A tryptophan in a loop, with a histidine and a glutamate following it along a strand, marked this site on a DUF4926 domain-containing protein from Planctomycetota. The binder was an antibody Fv, made of a VH and a VL domain. All structures and binding effects described here came from computation, and none was measured.

The target sequence was: MTPERIEQLKREYTGRRVLVDESRPELARLAGTPGRVVTVNFNGNALVQFEGRDASWHEIDPAYLKLEPSP

The starting design was: VH: EVQLQQSGAELVKPGASVKISCKASGYTFTSHKMNWVKQSRGKSLEWIGYIDPGKGDTNYNQRFKGKATLTVDKSSSTAYIQLNSLTSEDSAVYYCARNGENILSVMAYWGQGTSVTVSS VL: DIVMTQTTSSLSASLGDRVTISCRASQDVEVDFNWYQQKPDGTVKLLLYYVSQLQSGVPSRFSGSGSGTDYSLTISNLEPEDIATYYCQQQNGYPLTFGGGTKLEIK

This is the structural model for those sequences.
């Protein structure tokens, strides 16, 4: 993934509230739980901190995230 | 529980080849990348590369291209590293390390290491 | 290659002490920075990922901080099991690279 593409993803996702695409089996346990994108890493994956859990982060392909509108 | 069990220590002659195994259990083997890391005596850790067991794709540290070959056997949930044309510089401990469950790019689970000694 | 430098190769401290281990990257590695612990028997474990996030099972007396090129690992209230070598590692660029290690001894 190019540095330019990663910077585009950072602008699009950083700070945004998200839900996971529950059609992915590996993400099913996170279905319905909102998270907030901390940043996008070197591989172009979002680092997401989910609500109601410890402050541990999840690394998720942005293609499997649904952005919620900003209030 | 995620476990990575590596094969036993190897004592080999210069010019030979060696193949080290890393048997995985406690997770779906094809779902996570497997890294290999070298540690020469008294030195730091050196990343060799990874293999994606689902796709078979590899990414090698340029320093190890031609020296190391990463493969998997899906039916036995085992990753392998083969080292060719061994010299004393290849004497080291070799670790397999799986990327994390939620932290997909981070080497979260490590095997116990396999010592390779190349003696003339 | 991104060079990771741990200028302190060994460090001695007493039980109960607070110690800080430093790591410098040759370029900005942002959050793509981890810490590992290697016990004397050779066992390697992830301690902290993405600068400051504790791996499961790691005691809260371990903490990490830093940004850009300067990072640190802090161990508070040293215990005997903390005798180990600590390695920093970046994943902001390939090849992945480690620092030279800082060996922690108690006493």
């Amino acid at each position: 993934m190019t540095p330019e593409r990663i910077e585009q993803l950072k602008r699009e996702y950083t700070g945004r509230r998200v839900l996971v695409d529950e059609s992915r089996p590996e993400l099913a346990r996170l279905a319905g739980t909102p998270g907030r994108v901390v940043t996008v890493n070197f591989n172009g994956n979002a680092l997401v901190q989910f609500e109601g859990r410890d402050a541990s982060w999840h690394e998720i392909d942005p293609a499997y995230l649904k952005l919620e509108p900003s209030p | 529980e995620v476990q990575l069990q590596q094969s036993g220590a190897e004592l080999v002659k210069p010019g030979a080849s060696v193949k080290i195994s890393c048997k995985a259990s406690g997770y779906t083997f094809t779902s996570h990348k497997m890294n290999w890391v070298k540690q020469s005596r008294g030195k730091s850790l050196e990343w060799i590369g990874y293999i994606d067991p689902g796709k078979g794709d590899t990414n090698y540290n340029q320093r190890f291209k031609g020296k190391a070959t990463l493969t998997v056997d899906k039916s036995s949930s085992t990753a392998y590293i083969q080292l060719n044309s061994l010299t004393s510089e290849d004497s080291a401990v070799y670790y397999c390390a799986r990327n994390g469950e939620n932290i997909l790019s981070v080497m979260a689970y490590w095997g116990q290491g396999t010592s390779v000694t190349v003696s003339s | 290659d991104i060079v990771m430098t741990q200028t302190t190769s060994s460090l001695s401290a007493s039980l109960g002490d607070r110690v800080t281990i430093s790591c410098r990257a040759s370029q900005d590695v942002e959050v793509d920075f981890n810490w590992y612990q290697q016990k004397p028997d050779g066992t390697v474990k992830l301690l902290l990922y993405y600068v400051s996030q504790l791996q499961s099972g790691v005691p809260s007396r371990f903490s990490g901080s830093g940004s850009g090129t300067d990072y640190s690992l802090t161990i508070s209230n040293l215990e005997p099991e903390d005798i180990a070598t600590y390695y920093c590692q970046q994943q902001n660029g390939y090849p992945l690279t480690f620092g030279g290690g800082t060996k922690l001894e108690i006493k």

Residues were numbered sequentially along each chain, without an antibody numbering scheme. Binder residues carry a VH or VL label here, and unlabelled ones belong to the target. Each round made one mutation in the reference, meaning the best design up to that point, and compared the two.

Round 1 changed VL Gln53 to Met in CDR-L2, where the glutamine had packed against the target's Trp57 and hydrogen-bonded to it. The modelled interface deteriorated sharply. No reliable pose emerged, so there were no new contacts to inspect. Methionine has similar reach but no amide, which suggested that polar bonding mattered beside this tryptophan.

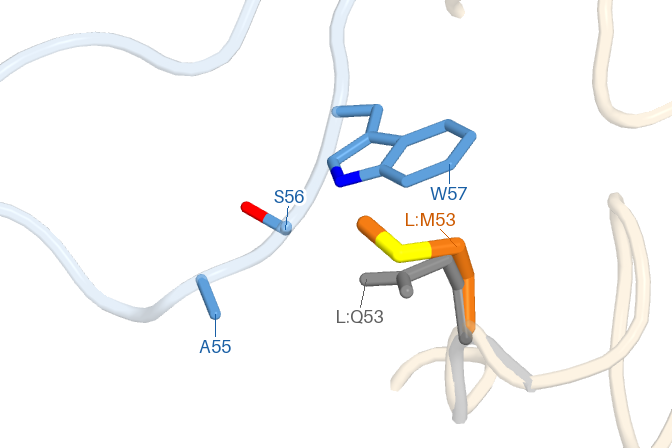
VL Gln53 to Met is laid onto the earlier pose near Ala55, Ser56 and Trp57, with the old side chain gray, the new one orange and target residues blue. The close-ups each come from a single predicted structure, whose polar contacts are dashed; the text goes by what most predictions agree on, which may be fewer bonds.

In CDR-L1, VL Glu30 formed a salt bridge with the target's Lys10 while lying close to the like charge of Glu7. Round 2 mutated VL Glu30 to Asp. The modelled interface improved, and this design became the reference. The aspartate kept the salt bridge and no longer approached Glu7, so the shorter side chain probably preserved the attraction while easing the repulsion.

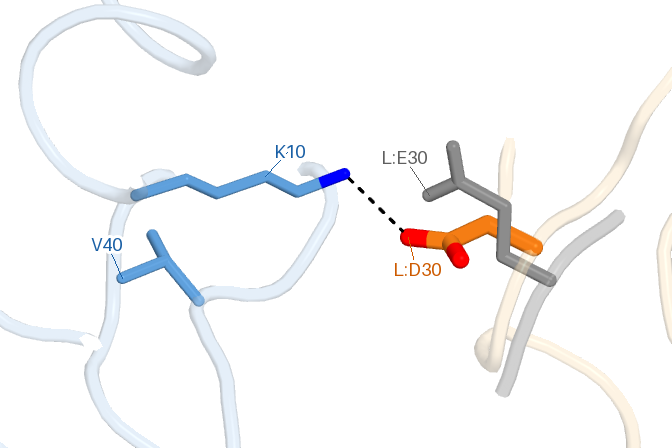
VL Glu30 to Asp is shown with the target's Lys10 and Val40.

Round 3 turned to CDR-L3 with VL Gln91 to Leu, replacing a residue that only grazed Phe42. A large deterioration of the modelled interface followed. The variant had no dependable pose, and so slight an original contact could not explain that. The glutamine may have supported the antibody's own loop structure.

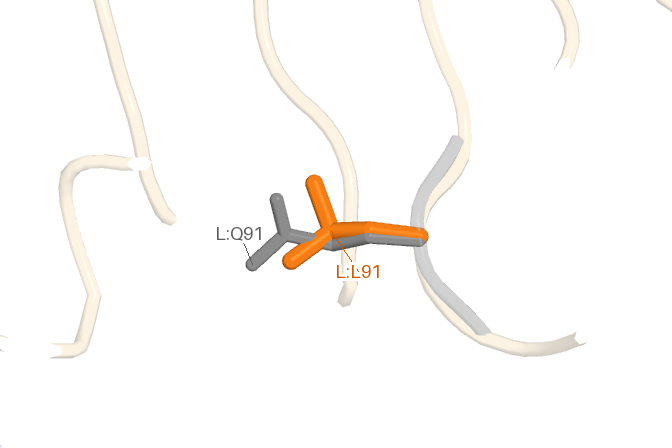
VL Gln91 to Leu is laid onto the earlier pose, with no target residue near enough to be drawn.

The framework residue VL Tyr49 brushed Ser56 and Trp57, and round 4 mutated VL Tyr49 to His. Here the modelled interface deteriorated greatly. The histidine made no consistent target contact. VH Ile103 gained packing on Trp57 and His58, and VL Tyr50 on Asn41, but VH Leu104 stopped packing on Glu59. Hydrogen bonds from VH Ser105 to Asn43 and from VL Tyr50 to Glu59 also disappeared. The larger ring had probably helped to position the neighbouring loops.

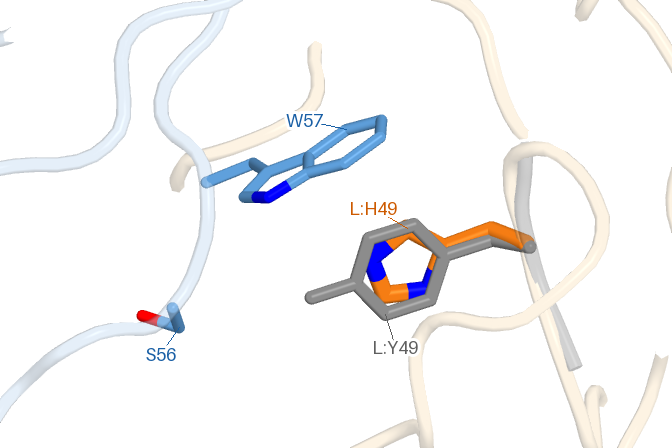
VL Tyr49 to His is shown beside the target's Ser56 and Trp57.

Round 5 made the mutation VL Tyr50 to Asp. This CDR-L2 tyrosine had packed on Leu47 and Trp57 and hydrogen-bonded to Asn41 and Glu59. The modelled interface deteriorated severely, leaving no trustworthy pose. Aspartate lacked both the aromatic surface and the hydroxyl donor, and it would have brought negative charge toward Glu59. Any of these could have contributed.

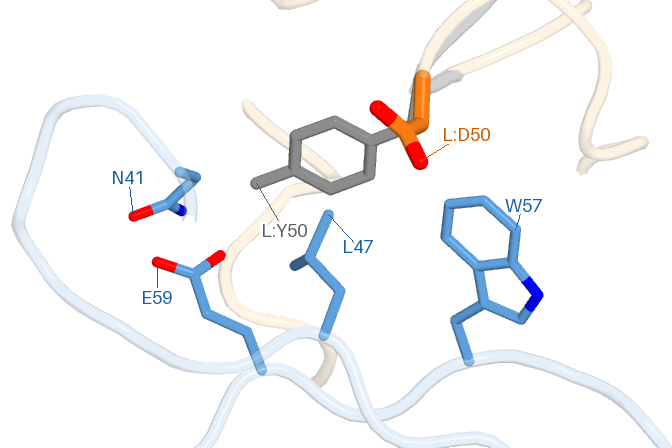
VL Tyr50 to Asp is laid onto the earlier pose among the target's Asn41, Leu47, Trp57 and Glu59.

In CDR-H3, VH Leu104 packed on Glu59 and hydrogen-bonded to it through its own backbone. Round 6 changed VH Leu104 to Pro. With this mutation the modelled interface improved, giving a new reference. Proline, which has no backbone NH, kept the packing and lost the hydrogen bond. Meanwhile, the bond from VL Gln53 shifted to the backbone of Trp57. The proline ring may have held the loop in a suitable shape, outweighing the lost bond.

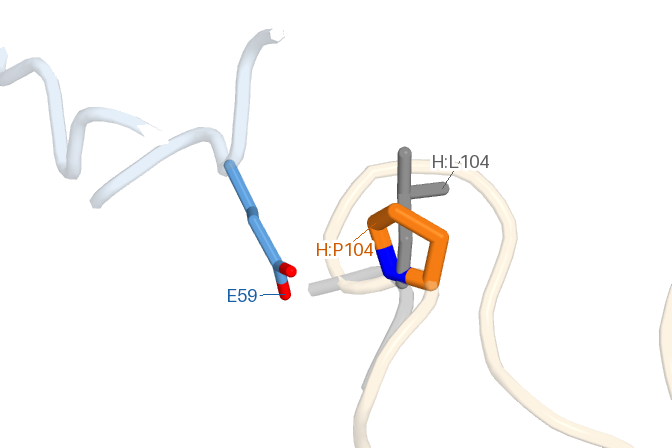
VH Leu104 to Pro is shown against the target's Glu59.

Round 7 mutated VL Asp30 to Leu, at the position that formed the salt bridge with Lys10. The result was a steep deterioration of the modelled interface. Leucine scarcely reached the lysine, and VL Gln53 lost its bond to the Trp57 backbone. Since both acidic residues had paired with Lys10, negative charge seemed to be what this position needed.

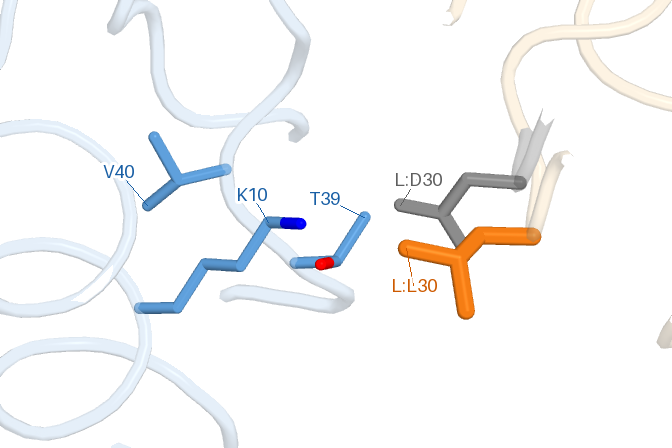
VL Asp30 to Leu is shown with the target's Lys10, Thr39 and Val40.

VL Asn92, in CDR-L3, made only glancing contact with Phe42. When round 8 changed VL Asn92 to Asp, the modelled interface deteriorated. The aspartate touched Phe42 just as lightly, so the contacts offered no explanation. An unpaired charge beside a hydrophobic ring was one possible cost.

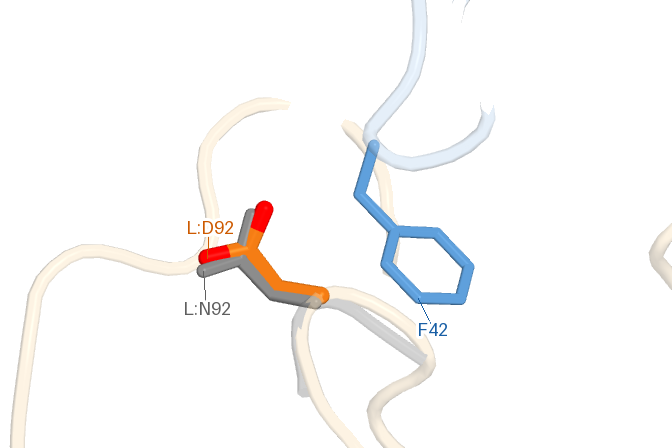
VL Asn92 to Asp is shown near the target's Phe42.

Round 9 tested VL Asp32 to Ser in CDR-L1. In the reference, the aspartate packed on Asn41 and Phe42 and hydrogen-bonded to the Phe42 backbone. The modelled interface deteriorated with the substitution. Serine held no stable contact, VL Val31 came off Thr39, and the bonds from VH Ser105 to Asn43 and VL Tyr50 to Glu59 were lost. New packing of VH Ile103 on Trp57, His58 and Glu59 did not compensate. Serine was probably too short to anchor this part of the interface.

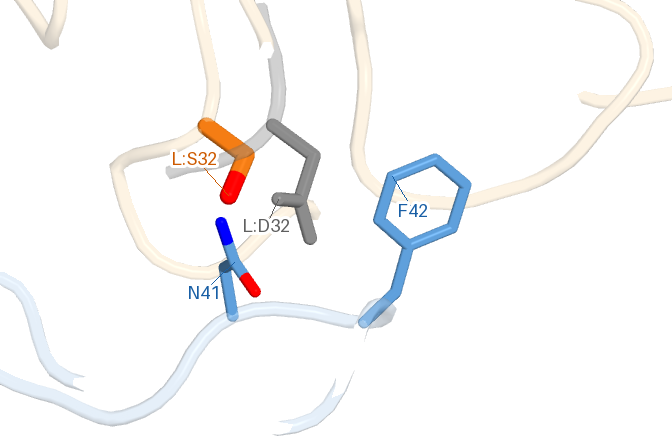
VL Asp32 to Ser is shown with the target's Asn41 and Phe42.

VH Asn102, in CDR-H3, packed on His58, hydrogen-bonded to it, and shared a backbone-to-backbone hydrogen bond with Glu59. Round 10 mutated VH Asn102 to Gly, and the modelled interface deteriorated markedly. Of those contacts only the backbone bond survived, although VL Val31 gained packing on Leu47. Losing the side chain's hold on His58 was the likely cause, perhaps along with a floppier loop.

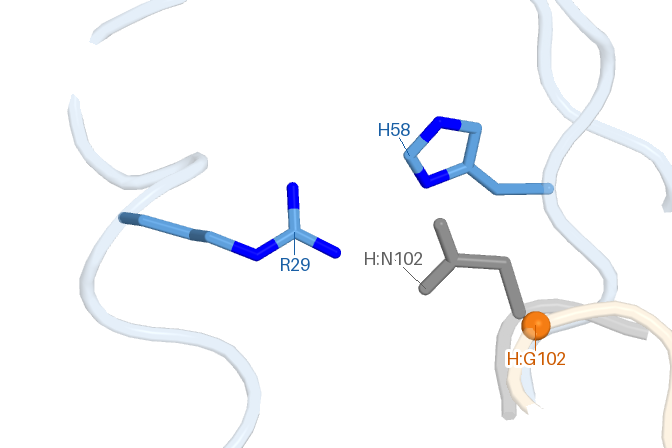
VH Asn102 to Gly is shown with the target's Arg29 and His58.

Round 11 changed VH Asn102 to Gln, starting from the same contacts with His58 and Glu59. This time the modelled interface improved, and the variant took over as the reference. Glutamine kept the His58 packing and the backbone bond with Glu59, but exchanged the hydrogen bond to His58 for bonds to Ser56 and the Trp57 backbone. The extra methylene apparently let the amide reach better partners.

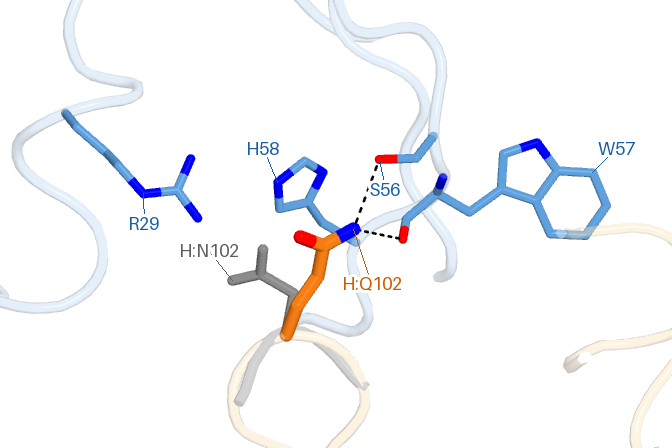
VH Asn102 to Gln is shown among the target's Arg29, Ser56, Trp57 and His58.

Next along the loop, VH Ile103 lightly touched Trp57 and Glu59. Round 12 mutated VH Ile103 to Leu, which caused the modelled interface to deteriorate. Leucine made the same faint contacts, while VL Gln53 lost its bond to the Trp57 backbone. Isoleucine's branching close to the main chain may have helped to shape the loop, though the direct contacts did not settle this.

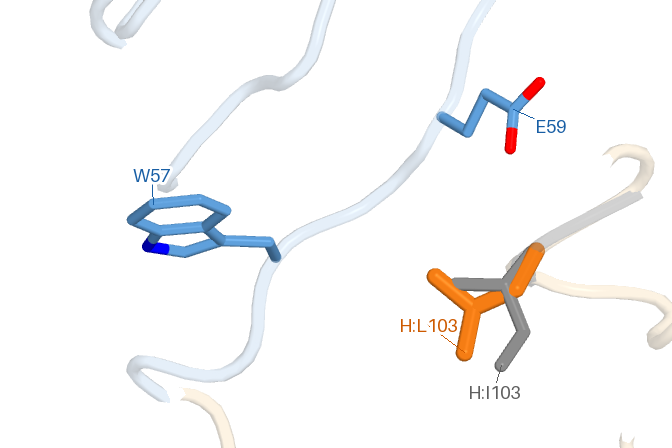
VH Ile103 to Leu is shown with the target's Trp57 and Glu59.

Round 13 tried VL Asp32 to Arg, again replacing the residue that lay against Asn41 and Phe42 and bonded to the latter's backbone. The modelled interface deteriorated drastically, and the variant could not be placed with confidence. Arginine is much longer, oppositely charged and unable to accept a hydrogen bond through its side chain. Taken with the serine result, this suggested a need for aspartate's particular size and acceptor chemistry.

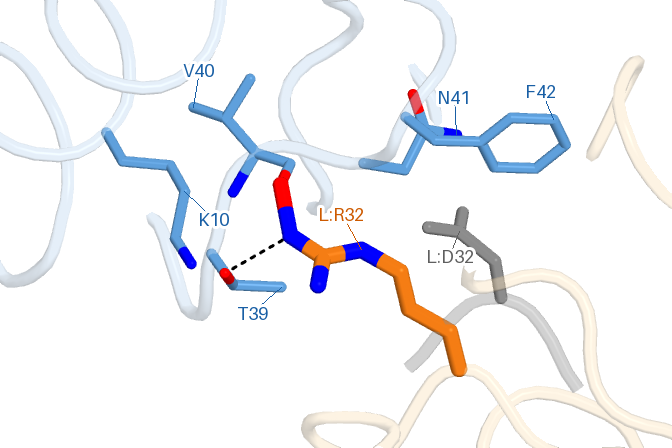
VL Asp32 to Arg is shown with the target's Lys10, Thr39, Val40, Asn41 and Phe42.

VH Pro104 packed on Glu59, and round 14 changed VH Pro104 to Val. Relative to the reference, the modelled interface deteriorated. Valine kept the packing and restored the backbone hydrogen bond to Glu59, but the bond from VL Gln53 to the Trp57 backbone vanished. Both leucine and valine had thus bonded to Glu59 yet fared worse than proline, consistent with loop shape mattering more than that bond.

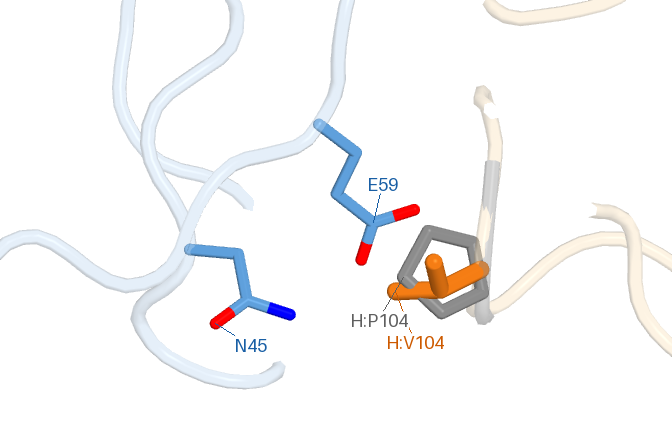
VH Pro104 to Val is shown with the target's Asn45 and Glu59.

Round 15 mutated VL Asn92 to Gly, at the position skimming Phe42. The modelled interface stayed essentially unchanged, and the reference was retained. Glycine still grazed Phe42, and VH Ser105 gained a hydrogen bond to Asn41. The asparagine side chain therefore seemed dispensable, which pointed to added charge as the earlier problem with aspartate.

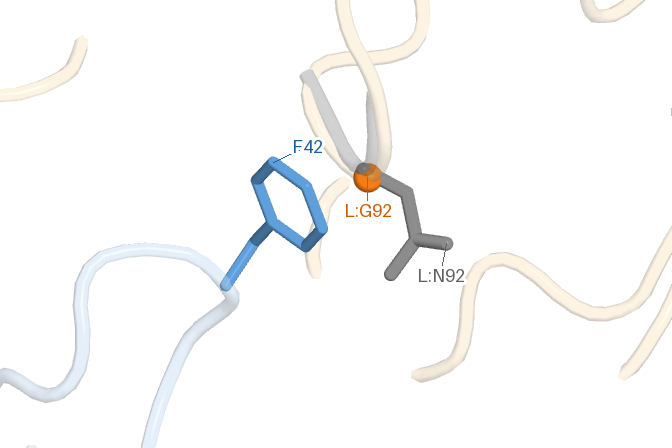
VL Asn92 to Gly is shown near the target's Phe42.

VH Ser105, in CDR-H3, hydrogen-bonded to Asn43 and Glu59, and also bonded to Glu59 through its backbone. Round 16 changed VH Ser105 to Gly. The deterioration of the modelled interface was large. Glycine kept only the backbone bond, and VL Asp32 stopped packing on Asn41, while VL Tyr50 gained packing on Glu59. The missing hydroxyl was the most likely cause.

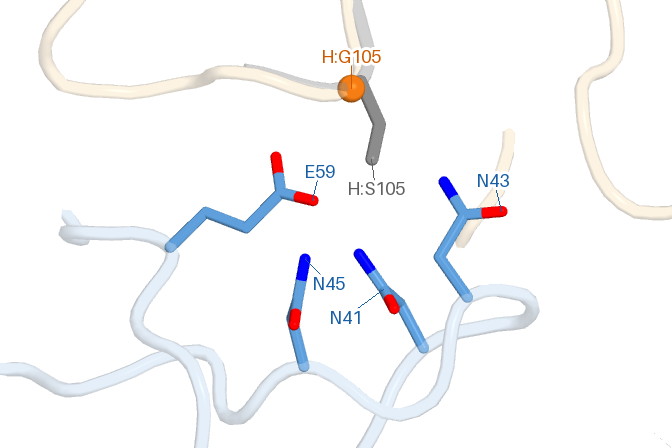
VH Ser105 to Gly is shown with the target's Asn41, Asn43, Asn45 and Glu59.

Round 17 tested VH Ser105 to Leu, replacing the same link between Asn43 and Glu59. Once more the modelled interface deteriorated sharply. Leucine packed on both residues but hydrogen-bonded to neither, and the packing of VL Asp32 and VL Tyr50 shifted as it had with glycine. Hydrophobic bulk apparently could not stand in for a small hydroxyl group in these polar surroundings.

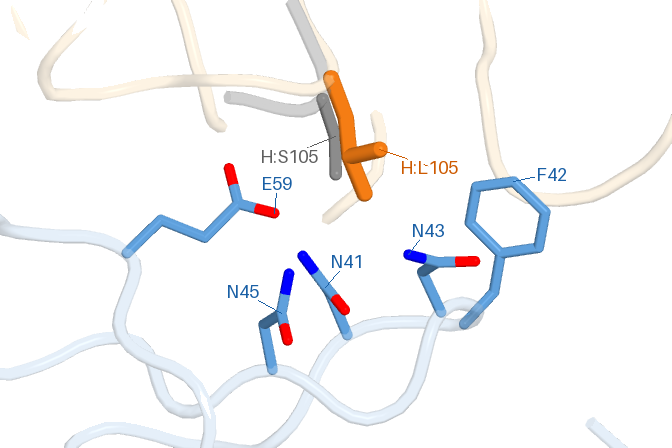
VH Ser105 to Leu is shown with the target's Asn41, Phe42, Asn43, Asn45 and Glu59.

Round 18 mutated VL Ser52 to Arg in CDR-L2, where the serine had made marginal contact with Trp57. The modelled interface held about level, so the reference stood. Arginine found no lasting partner on the target and probably pointed into solvent.

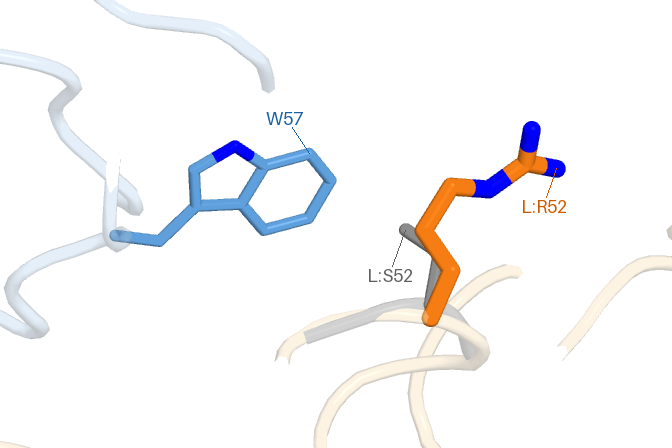
VL Ser52 to Arg is shown near the target's Trp57.

The best design overall was the reference from round 11, which carried VL Glu30 to Asp, VH Leu104 to Pro and VH Asn102 to Gln. Its modelled interface was greatly improved over the start and was predicted with confidence.

Its sequence was: VH: EVQLQQSGAELVKPGASVKISCKASGYTFTSHKMNWVKQSRGKSLEWIGYIDPGKGDTNYNQRFKGKATLTVDKSSSTAYIQLNSLTSEDSAVYYCARNGEQIPSVMAYWGQGTSVTVSS VL: DIVMTQTTSSLSASLGDRVTISCRASQDVDVDFNWYQQKPDGTVKLLLYYVSQLQSGVPSRFSGSGSGTDYSLTISNLEPEDIATYYCQQQNGYPLTFGGGTKLEIK

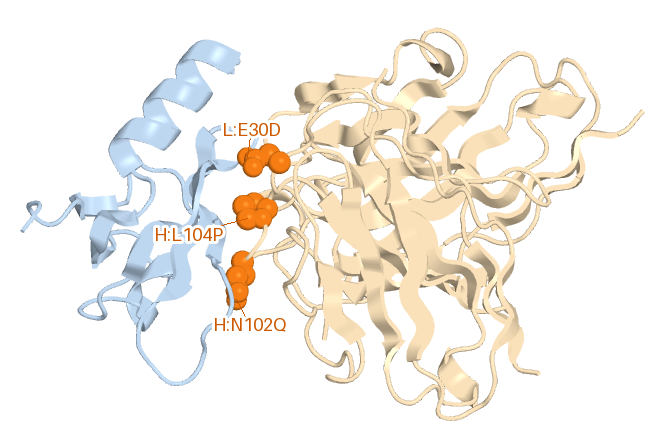
The whole final complex is shown with the target pale blue, the binder pale orange and the side chains that differ from the start as orange spheres.

The predictions favored a binder that met the target's stretch from Ser56 to Glu59 with well-placed polar groups. In CDR-H3 that meant a long amide at VH 102 to reach Ser56 and the Trp57 backbone, isoleucine at VH 103, proline at VH 104, and a small hydroxyl at VH 105 between Asn43 and Glu59. From the other domain, they favored tyrosine at VL 50 for combined packing and hydrogen bonding, and glutamine at VL 53 against Trp57. A short acid suited both VL 30, facing Lys10, and VL 32, facing the Phe42 backbone. VL Val31 packed on Thr39 and Leu47, and VL Tyr94 on Phe42, but neither was varied.

The predictions disfavored swapping the bonding polar side chains for hydrophobic ones or glycine, placing an acid at VL 50 or VL 92, and putting serine or arginine at VL 32. They also favored keeping VL Tyr49 and VL Gln91, despite their faint contacts. Glycine at VL 92 and arginine at VL 52 were tolerated, with no predicted gain.